# Designing a minibinder against HybE

A phenylalanine on a β-strand, its aromatic ring facing the binder, marks this site on HybE, a [NiFe]-hydrogenase assembly chaperone from Betaproteobacteria. The site also takes in neighbouring strands, loops and helical surface. The binder has 63 residues and meets it with its second and third helices.

Target sequence: MHAENPAARIKAVFRRIHVERMAGLPLLNPALEVAAVGFSRHSDDWRGVLVTPWGINLLLLPAVEDWPVPPPLERAFRQYPAGSFAFLPNHEEGLGDYLACPLISDMKPFADQETALATARACLIALDIAPGQTPADAPGAPDSLERRRFLLRGMKE

Starting binder: MSKEEEVQELLKELAEIAEDENASQTKRLIARVAIELAEENEKMSSESKVILLSAFLEEIKKQ

A model of the two together, with the target as the first chain:
Amino acid sequence: MHAENPAARIKAVFRRIHVERMAGLPLLNPALEVAAVGFSRHSDDWRGVLVTPWGINLLLLPAVEDWPVPPPLERAFRQYPAGSFAFLPNHEEGLGDYLACPLISDMKPFADQETALATARACLIALDIAPGQTPADAPGAPDSLERRRFLLRGMKE
Amino acid sequence: MSKEEEVQELLKELAEIAEDENASQTKRLIARVAIELAEENEKMSSESKVILLSAFLEEIKKQ
Repeated sequence: MHAENPAARIKAVFRRIHVERMAGLPLLNPALEVAAVGFSRHSDDWRGVLVTPWGINLLLLPAVEDWPVPPPLERAFRQYPAGSFAFLPNHEEGLGDYLACPLISDMKPFADQETALATARACLIALDIAPGQTPADAPGAPDSLERRRFLLRGMKE
Repeated sequence: MSKEEEVQELLKELAEIAEDENASQTKRLIARVAIELAEENEKMSSESKVILLSAFLEEIKKQ
């Protein structure tokens, strides 16, 4: 369980995985780097998006002690305004148990890190928007300017 | 067909997936994300939008 936002720990662990296990593999996009995007508390979960040179994944980490983890290869489900999302259990030394939902598996089309980060931020925004609802219609949604600034942060370069 | 017309055709196909009740939630999410990125990024060229939107569509088809 993580009492505080685990983003820095996630980034450190996956940077290590990049160097130790993934470096040199032809499926990697060398223009990209590990980033932990938008991790915040959502009920009993730390929810955010992990960007790596080999994929974009929605992650859940425990924010409480009694955090259920399904058996290997079995799915856990979470309900968000956008719908029901399926997660697979994972474990990494230095991070512990977590749940992962793959979003993007082919990272080659991303020309730069800023586009990958914008994609991750857009995924987070979209999770909290019901089907058929516009971002402006969502309860508590940021206004269009705030949302645009969040989505496009860093893309100026 | 111009690149701007290609963008509109890709956006139309993605919009259909985003509203498809038979598609998985991940496919629908990625389709909505693709549309939002193309519409909110006014500095991205139509050629770059075609590349990015085509890539999102191919990702959806793999799932």

All structures and outcomes here are computed predictions, and real binding may differ. Each round makes one substitution in the incumbent, the best design so far, and is judged against it.

## Round 1: L29M

Q: What happens when Leu29, in the binder's second helix, becomes methionine?

A: The variant is expected to be a much weaker binder. Leu29 rests against the target's Phe85, Ala126 and Leu127, but with methionine the complex cannot be modelled reliably. Both side chains are hydrophobic, so shape probably matters here.

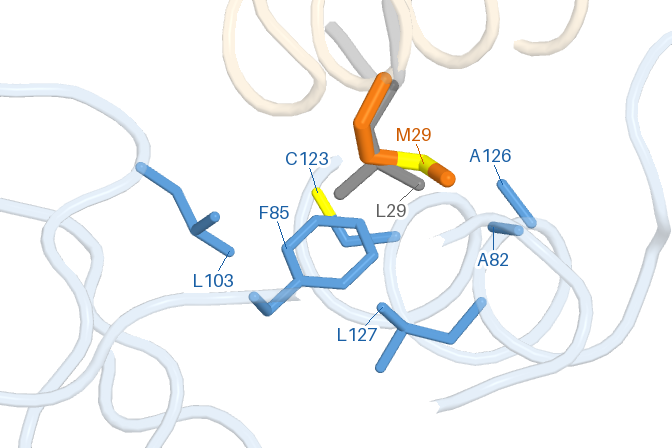
L29M laid onto the earlier pose near Phe85, Ala126 and Leu127, with the old side chain gray, the new one orange and target residues blue. Here and below, any dashes link polar atoms that lie close in one sampled model; the description keeps to bonds found in a majority of the models.

## Round 2: L29V

Q: How does valine fare at the same position?

A: It ranks lower, and its placement on the target is again uncertain. Valine is shorter and branches closer to the backbone, so it may fail to fill the space between the target's Phe85 and Leu127.

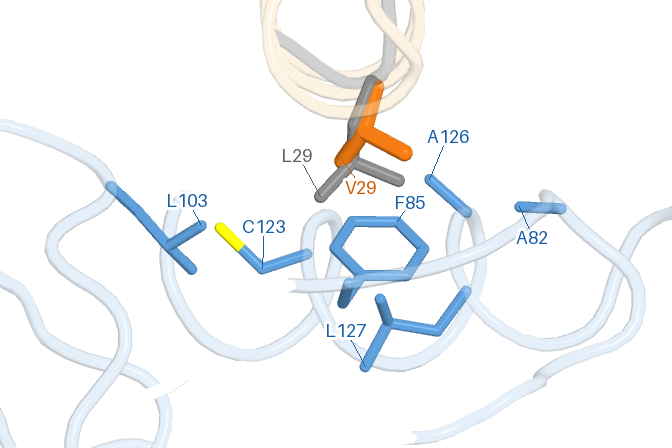
L29V near the target's Phe85, Ala126 and Leu127.

## Round 3: Q25A

Q: What follows from trimming Gln25, in the second helix, to alanine?

A: The modelled interface improves greatly, and this design becomes the incumbent. Glutamine lies against the target's Gly83, Ser84 and Phe85, and alanine gives up only Ser84. The binder's Arg28 gains a hydrogen bond to the target's Ala82 backbone, while Ile30 loosens from Leu103 and Ile104. A small side chain plausibly lets the helix settle against the strand.

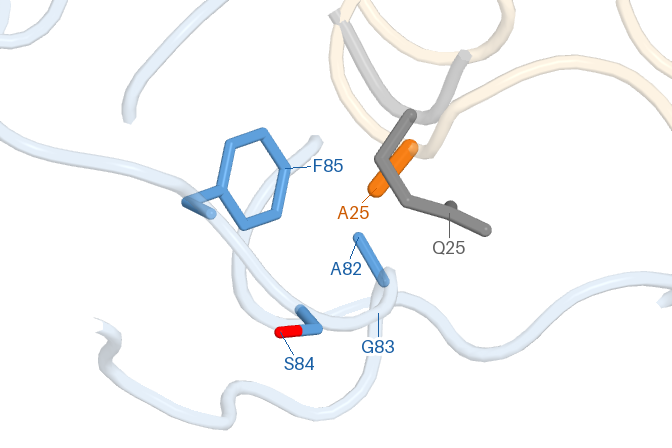
Q25A beside the target's Ala82, Gly83, Ser84 and Phe85.

## Round 4: L37F

Q: What does phenylalanine do in place of Leu37, further along that helix?

A: It brings a large predicted loss. Leucine contacts the target's Ala118 and Thr119, whereas the ring meets Thr115 instead, and the binder's Val33 also loses Thr119. The ring may be too bulky to fit between the two helices.

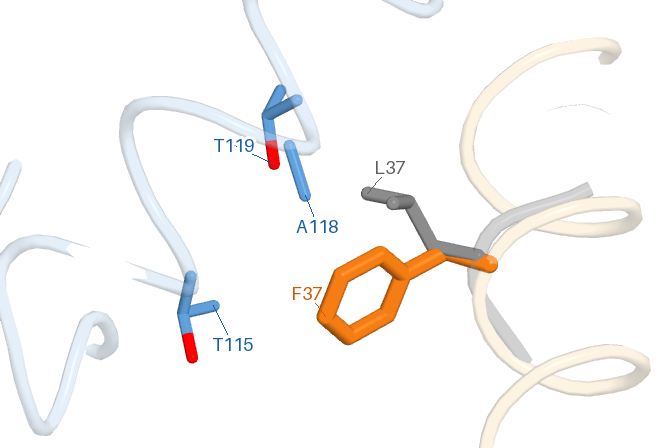
L37F with the target's Thr115, Ala118 and Thr119.

## Round 5: E36N

Q: What is the effect of swapping neighbouring Glu36 for uncharged asparagine?

A: The rank is about the same, so Glu36 stays. A salt bridge to the target's Arg147 gives way to contact with Phe150, and the binder's Ile30 regains Leu103. Either the charge pair contributes little or the new contacts offset it.

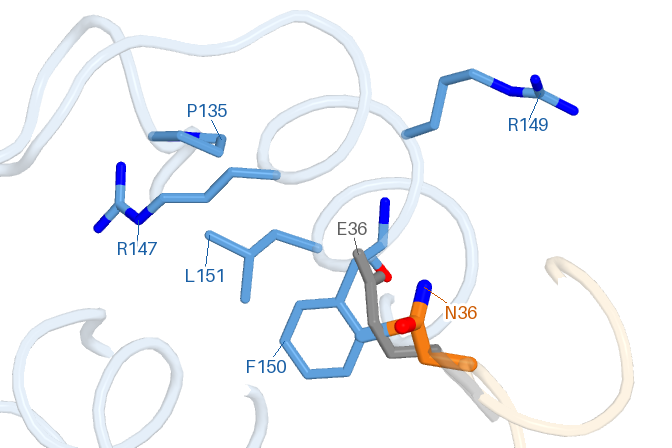
E36N near the target's Arg147 and Phe150.

## Round 6: L52H

Q: How does the design respond to histidine at Leu52, in the third helix?

A: Predicted affinity hardly changes, and leucine is kept. Histidine preserves the contact with the target's Phe110 and hydrogen-bonds to the Pro109 backbone. That may balance losses elsewhere, as the binder's Val33 leaves Thr119 and Phe56 leaves Phe110.

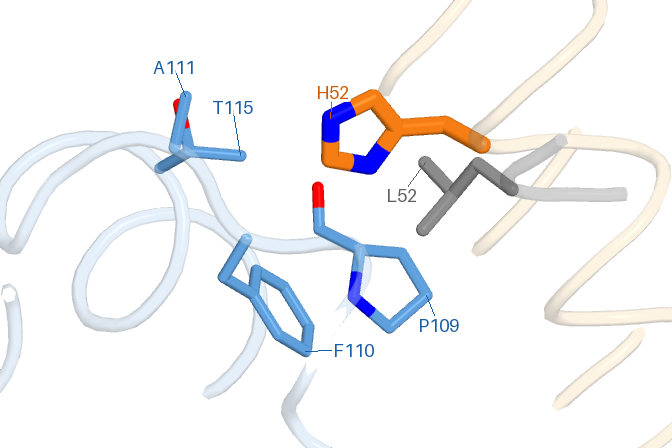
L52H beside the target's Pro109 and Phe110.

## Round 7: A55L

Q: What comes of enlarging Ala55, a turn further on, to leucine?

A: There is no clear predicted gain or loss, and alanine remains. Leucine reaches the target's Phe110 as well as Pro109, and the binder's Ile30 and Leu37 gain contacts. However, Arg28 loses its hydrogen bond, Val33 leaves Thr119 and Ile51 leaves Pro109, which looks like an even trade.

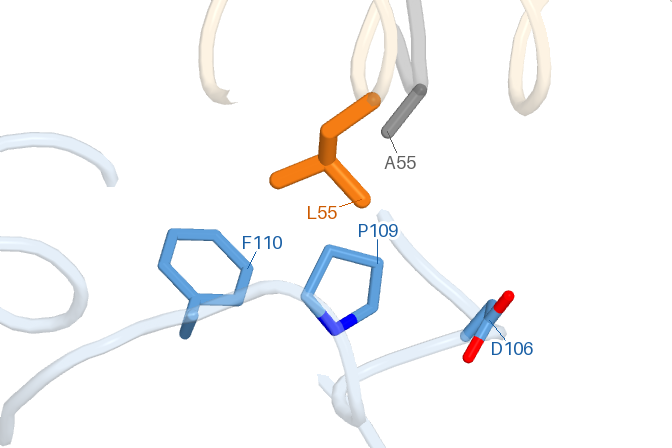
A55L beside the target's Pro109 and Phe110.

## Round 8: L29P

Q: What does proline do at the binder's Leu29?

A: The modelled interface deteriorates severely, leaving no trustworthy arrangement of the chains. In the incumbent, leucine contacts the target's Phe85, Cys123, Ala126 and Leu127. Proline lacks its reach and, having no backbone amide hydrogen, probably also distorts the helix.

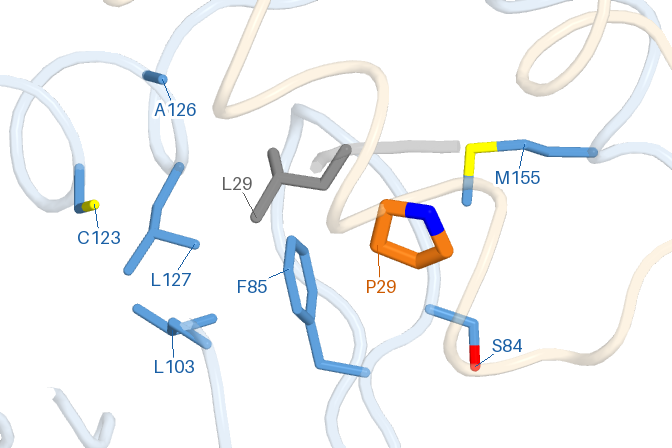
L29P near the target's Phe85, Cys123, Ala126 and Leu127.

## Round 9: E59Y

Q: How does tyrosine compare with Glu59, late in the third helix?

A: It is expected to reduce affinity sharply. Glutamate hydrogen-bonds to both the backbone and side chain of the target's Ser105. Tyrosine still lies against Ile104 and Ser105 but bonds to the Leu103 backbone instead, and the binder's Leu29 loses Cys123. The carboxylate's grip on Ser105 seems hard to replace.

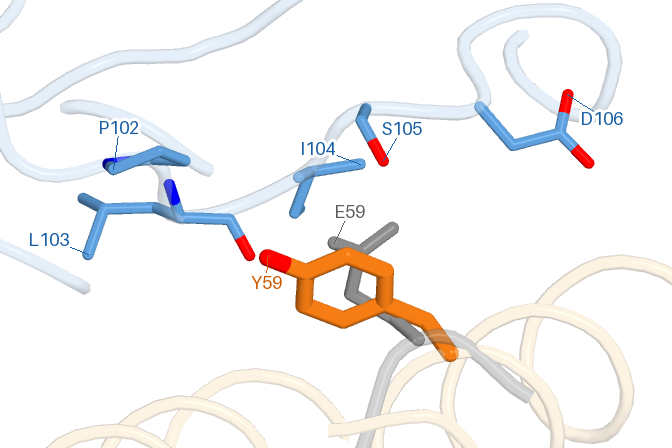
E59Y with the target's Leu103, Ile104 and Ser105.

## Round 10: A55I

Q: What if the binder's Ala55 becomes isoleucine?

A: The design ranks lower. Like leucine, isoleucine touches the target's Pro109 and Phe110 and costs the Arg28 hydrogen bond and Ile51's contact. This time the binder's Leu52 also loses Phe110. Since leucine is tolerated, branching next to the backbone is a likelier problem than size.

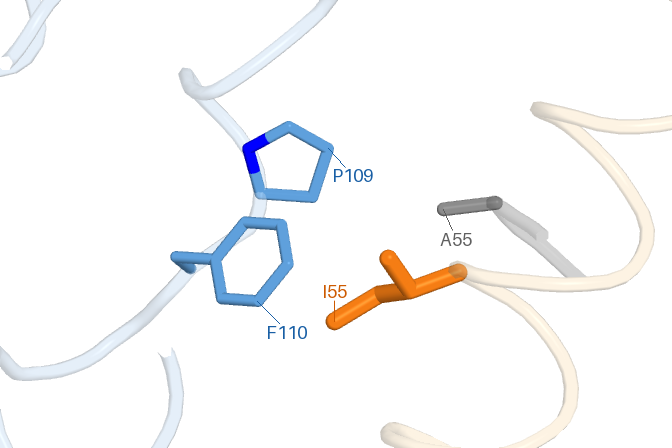
A55I beside the target's Pro109 and Phe110.

## Round 11: F56M

Q: What results from replacing Phe56, in the third helix, with methionine?

A: A weaker binder is expected. The ring nestles among the target's Ile104, Phe110 and Thr119, while methionine only grazes Ile104 and Thr119. A thin, flexible chain probably fills this space less well than a broad ring.

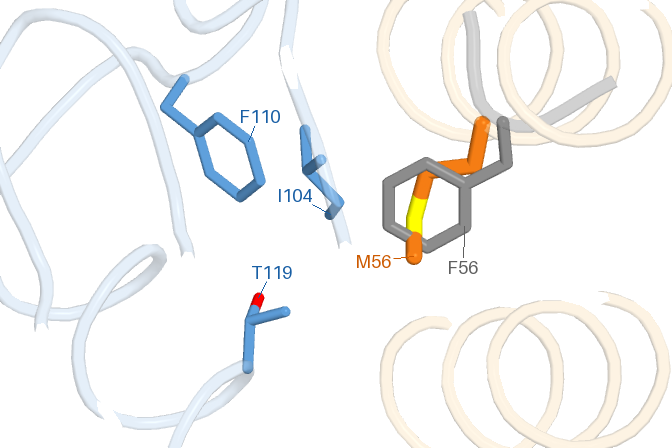
F56M among the target's Ile104, Phe110 and Thr119.

## Round 12: L37H

Q: How does histidine perform at the binder's Leu37?

A: It ranks far lower. Histidine keeps the target's Ala118 but loses Thr119, as does the binder's Val33, and new contacts at Ala25 and Ile30 do not compensate. The parallel with phenylalanine suggests that rings fit poorly here.

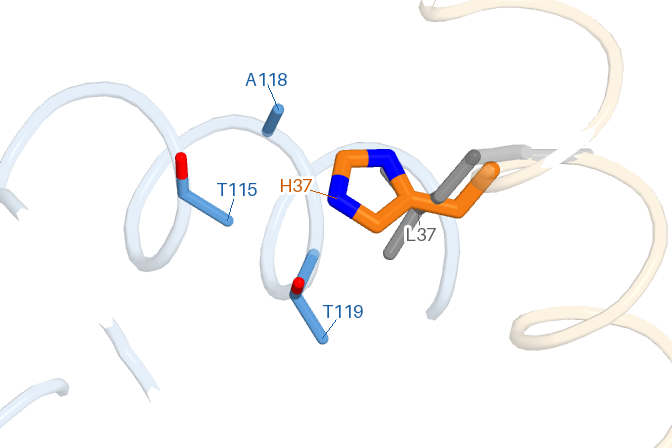
L37H with the target's Thr115, Ala118 and Thr119.

## Round 13: L29R

Q: What happens with arginine in place of the binder's Leu29?

A: The predicted loss is large, and no dependable binding geometry emerges. Arginine would bring a long, charged chain into the nonpolar patch around the target's Phe85 and Leu127. Alongside methionine, valine and proline, it suggests a need for both leucine's shape and its hydrophobicity.

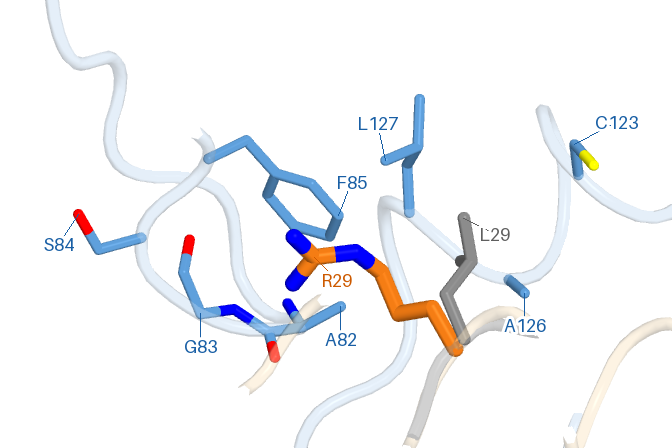
L29R laid onto the earlier pose near the target's Phe85, Cys123, Ala126 and Leu127.

## Round 14: I30F

Q: What is the effect of phenylalanine at the adjacent Ile30?

A: The variant is expected to be a far weaker binder, and its position on the target becomes uncertain. Isoleucine only brushes the target's Leu103 and Ile104, so lost contacts hardly explain this. The ring may crowd the interface or the binder's own core.

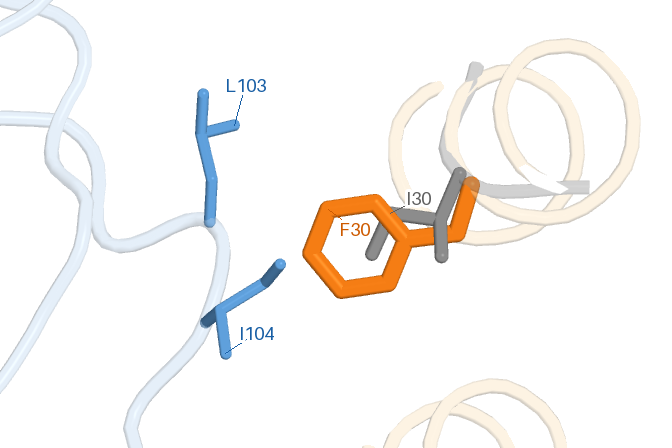
I30F near the target's Leu103 and Ile104.

## Round 15: L37V

Q: What follows from shortening the binder's Leu37 to valine?

A: The substitution is expected to enhance affinity, and it joins Q25A in the incumbent. Valine gives up the target's Ala118 but holds Thr119, which both rings lose, and the binder's Leu29 now reaches Leu103. Less bulk may let the helix seat more snugly.

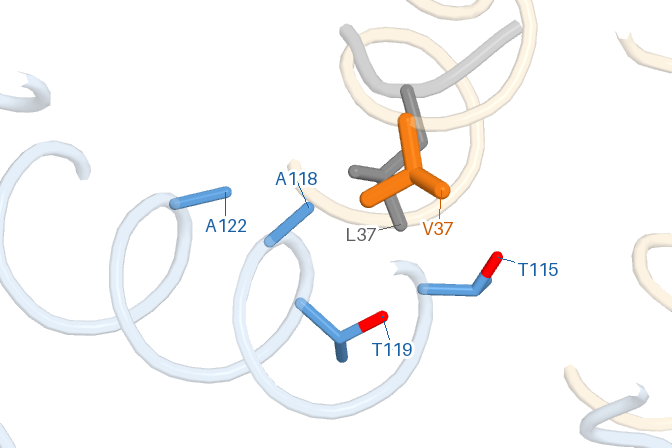
L37V with the target's Ala118, Thr119 and Ala122.

## Round 16: V37E

Q: How does glutamate fare in place of the new Val37?

A: The modelled interface deteriorates markedly. Contact shifts from the target's Thr119 to Ala118, while the binder's Leu29 loses Leu103 and Leu52 loses Pro109. Glutamate is longer and has no charged partner here, which fits a preference for compact, nonpolar side chains.

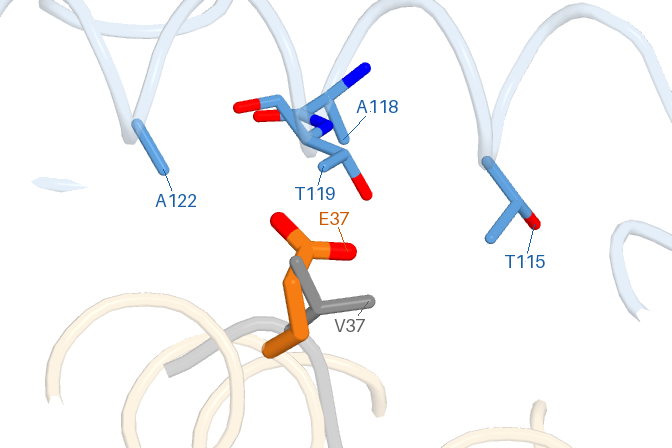
V37E with the target's Ala118, Thr119 and Ala122.

## Round 17: I51V

Q: What does changing Ile51, in the third helix, to valine do?

A: The two designs rank about level, so isoleucine stays. Both residues touch the target's Pro109, suggesting that the extra methyl group matters little. A new hydrogen bond from the binder's Gln63 to the Pro102 backbone brings no evident benefit.

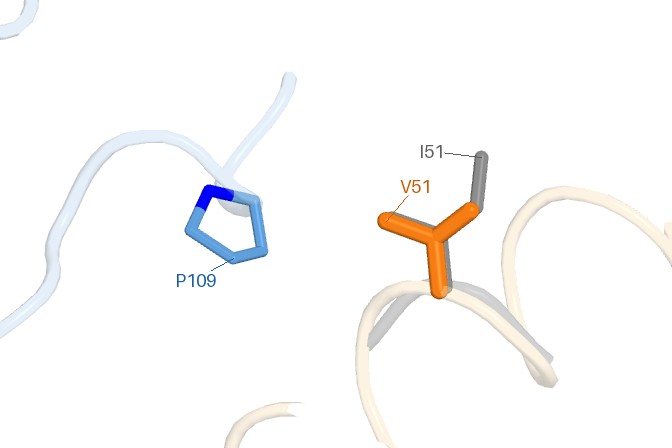
I51V beside the target's Pro109.

## Round 18: L52K

Q: What if the binder's Leu52 becomes lysine?

A: Affinity is expected to fall steeply. Leucine covers the target's Pro109 and Phe110, but lysine merely skims Thr115. The binder's Val33 and Val37 also lose Thr119, and Leu29 loses Leu103. Histidine is tolerated while staying on Phe110, so leaving that ring may be the key difference.

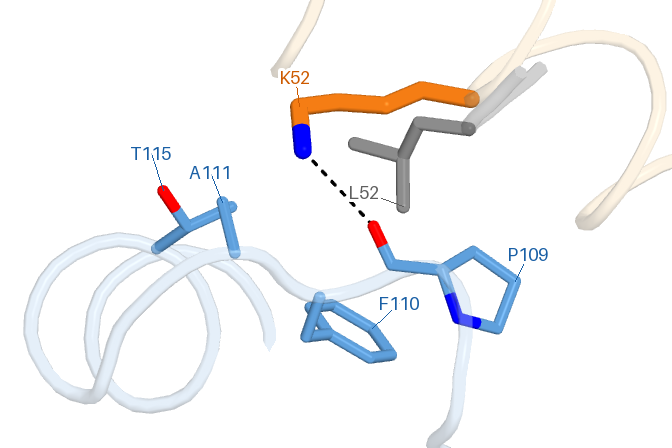
L52K near the target's Pro109, Phe110 and Thr115.

## Round 19: T26W

Q: How does tryptophan compare with Thr26, in the second helix?

A: The predicted interface is about as good as before, and threonine is retained. Tryptophan firms up faint contacts with the target's Phe85 and Leu103 and hydrogen-bonds to the Pro102 backbone. The binder's Ile30 gains contacts and Glu59 bonds to the Asp106 backbone, but Leu29 and Glu59 both lose Leu103, perhaps cancelling the benefit.

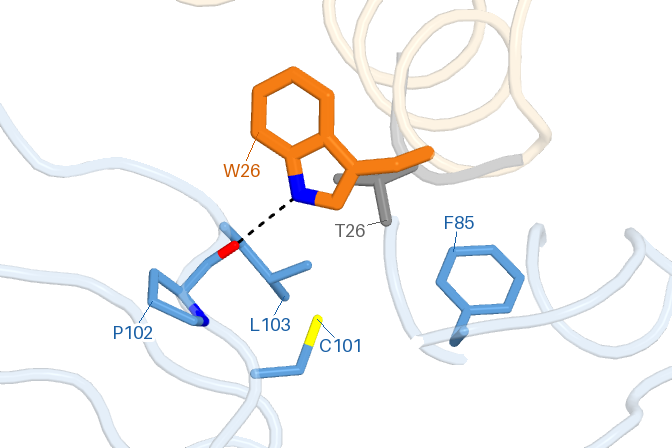
T26W with the target's Phe85, Pro102 and Leu103.

## The final design

The best design carries Q25A and L37V. It ranks far higher than the start, and its interface is predicted with confidence.

Final binder: MSKEEEVQELLKELAEIAEDENASATKRLIARVAIEVAEENEKMSSESKVILLSAFLEEIKKQ

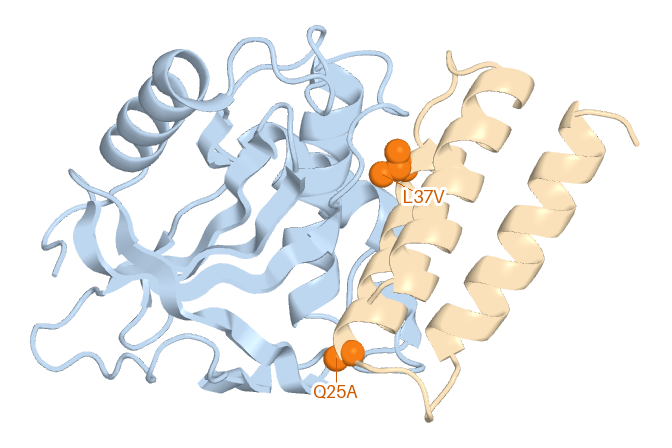
The final complex, with the target pale blue, the binder pale orange and the side chains that differ from the start as orange spheres.

## What HybE wants from a binder

On the second helix, the predictions favor leucine at binder position 29, set among the target's Phe85, Leu103, Cys123, Ala126 and Leu127. They also favor small nonpolar residues to either side: alanine at 25 against Gly83 and Phe85, and valine at 37 against Thr119.

On the third helix, they favor phenylalanine at 56 against Ile104 and Phe110, leucine or histidine at 52 against Phe110, and glutamate at 59 to hydrogen-bond with Ser105. Binder positions 26, 36 and 51 each accept the one alternative tried, and 55 accepts leucine, but added contacts there bring no predicted gain.

The substitutions to avoid, on these predictions, are methionine, valine, proline or arginine at 29, phenylalanine at 30, rings or glutamate at 37, lysine at 52, isoleucine at 55, methionine at 56 and tyrosine at 59.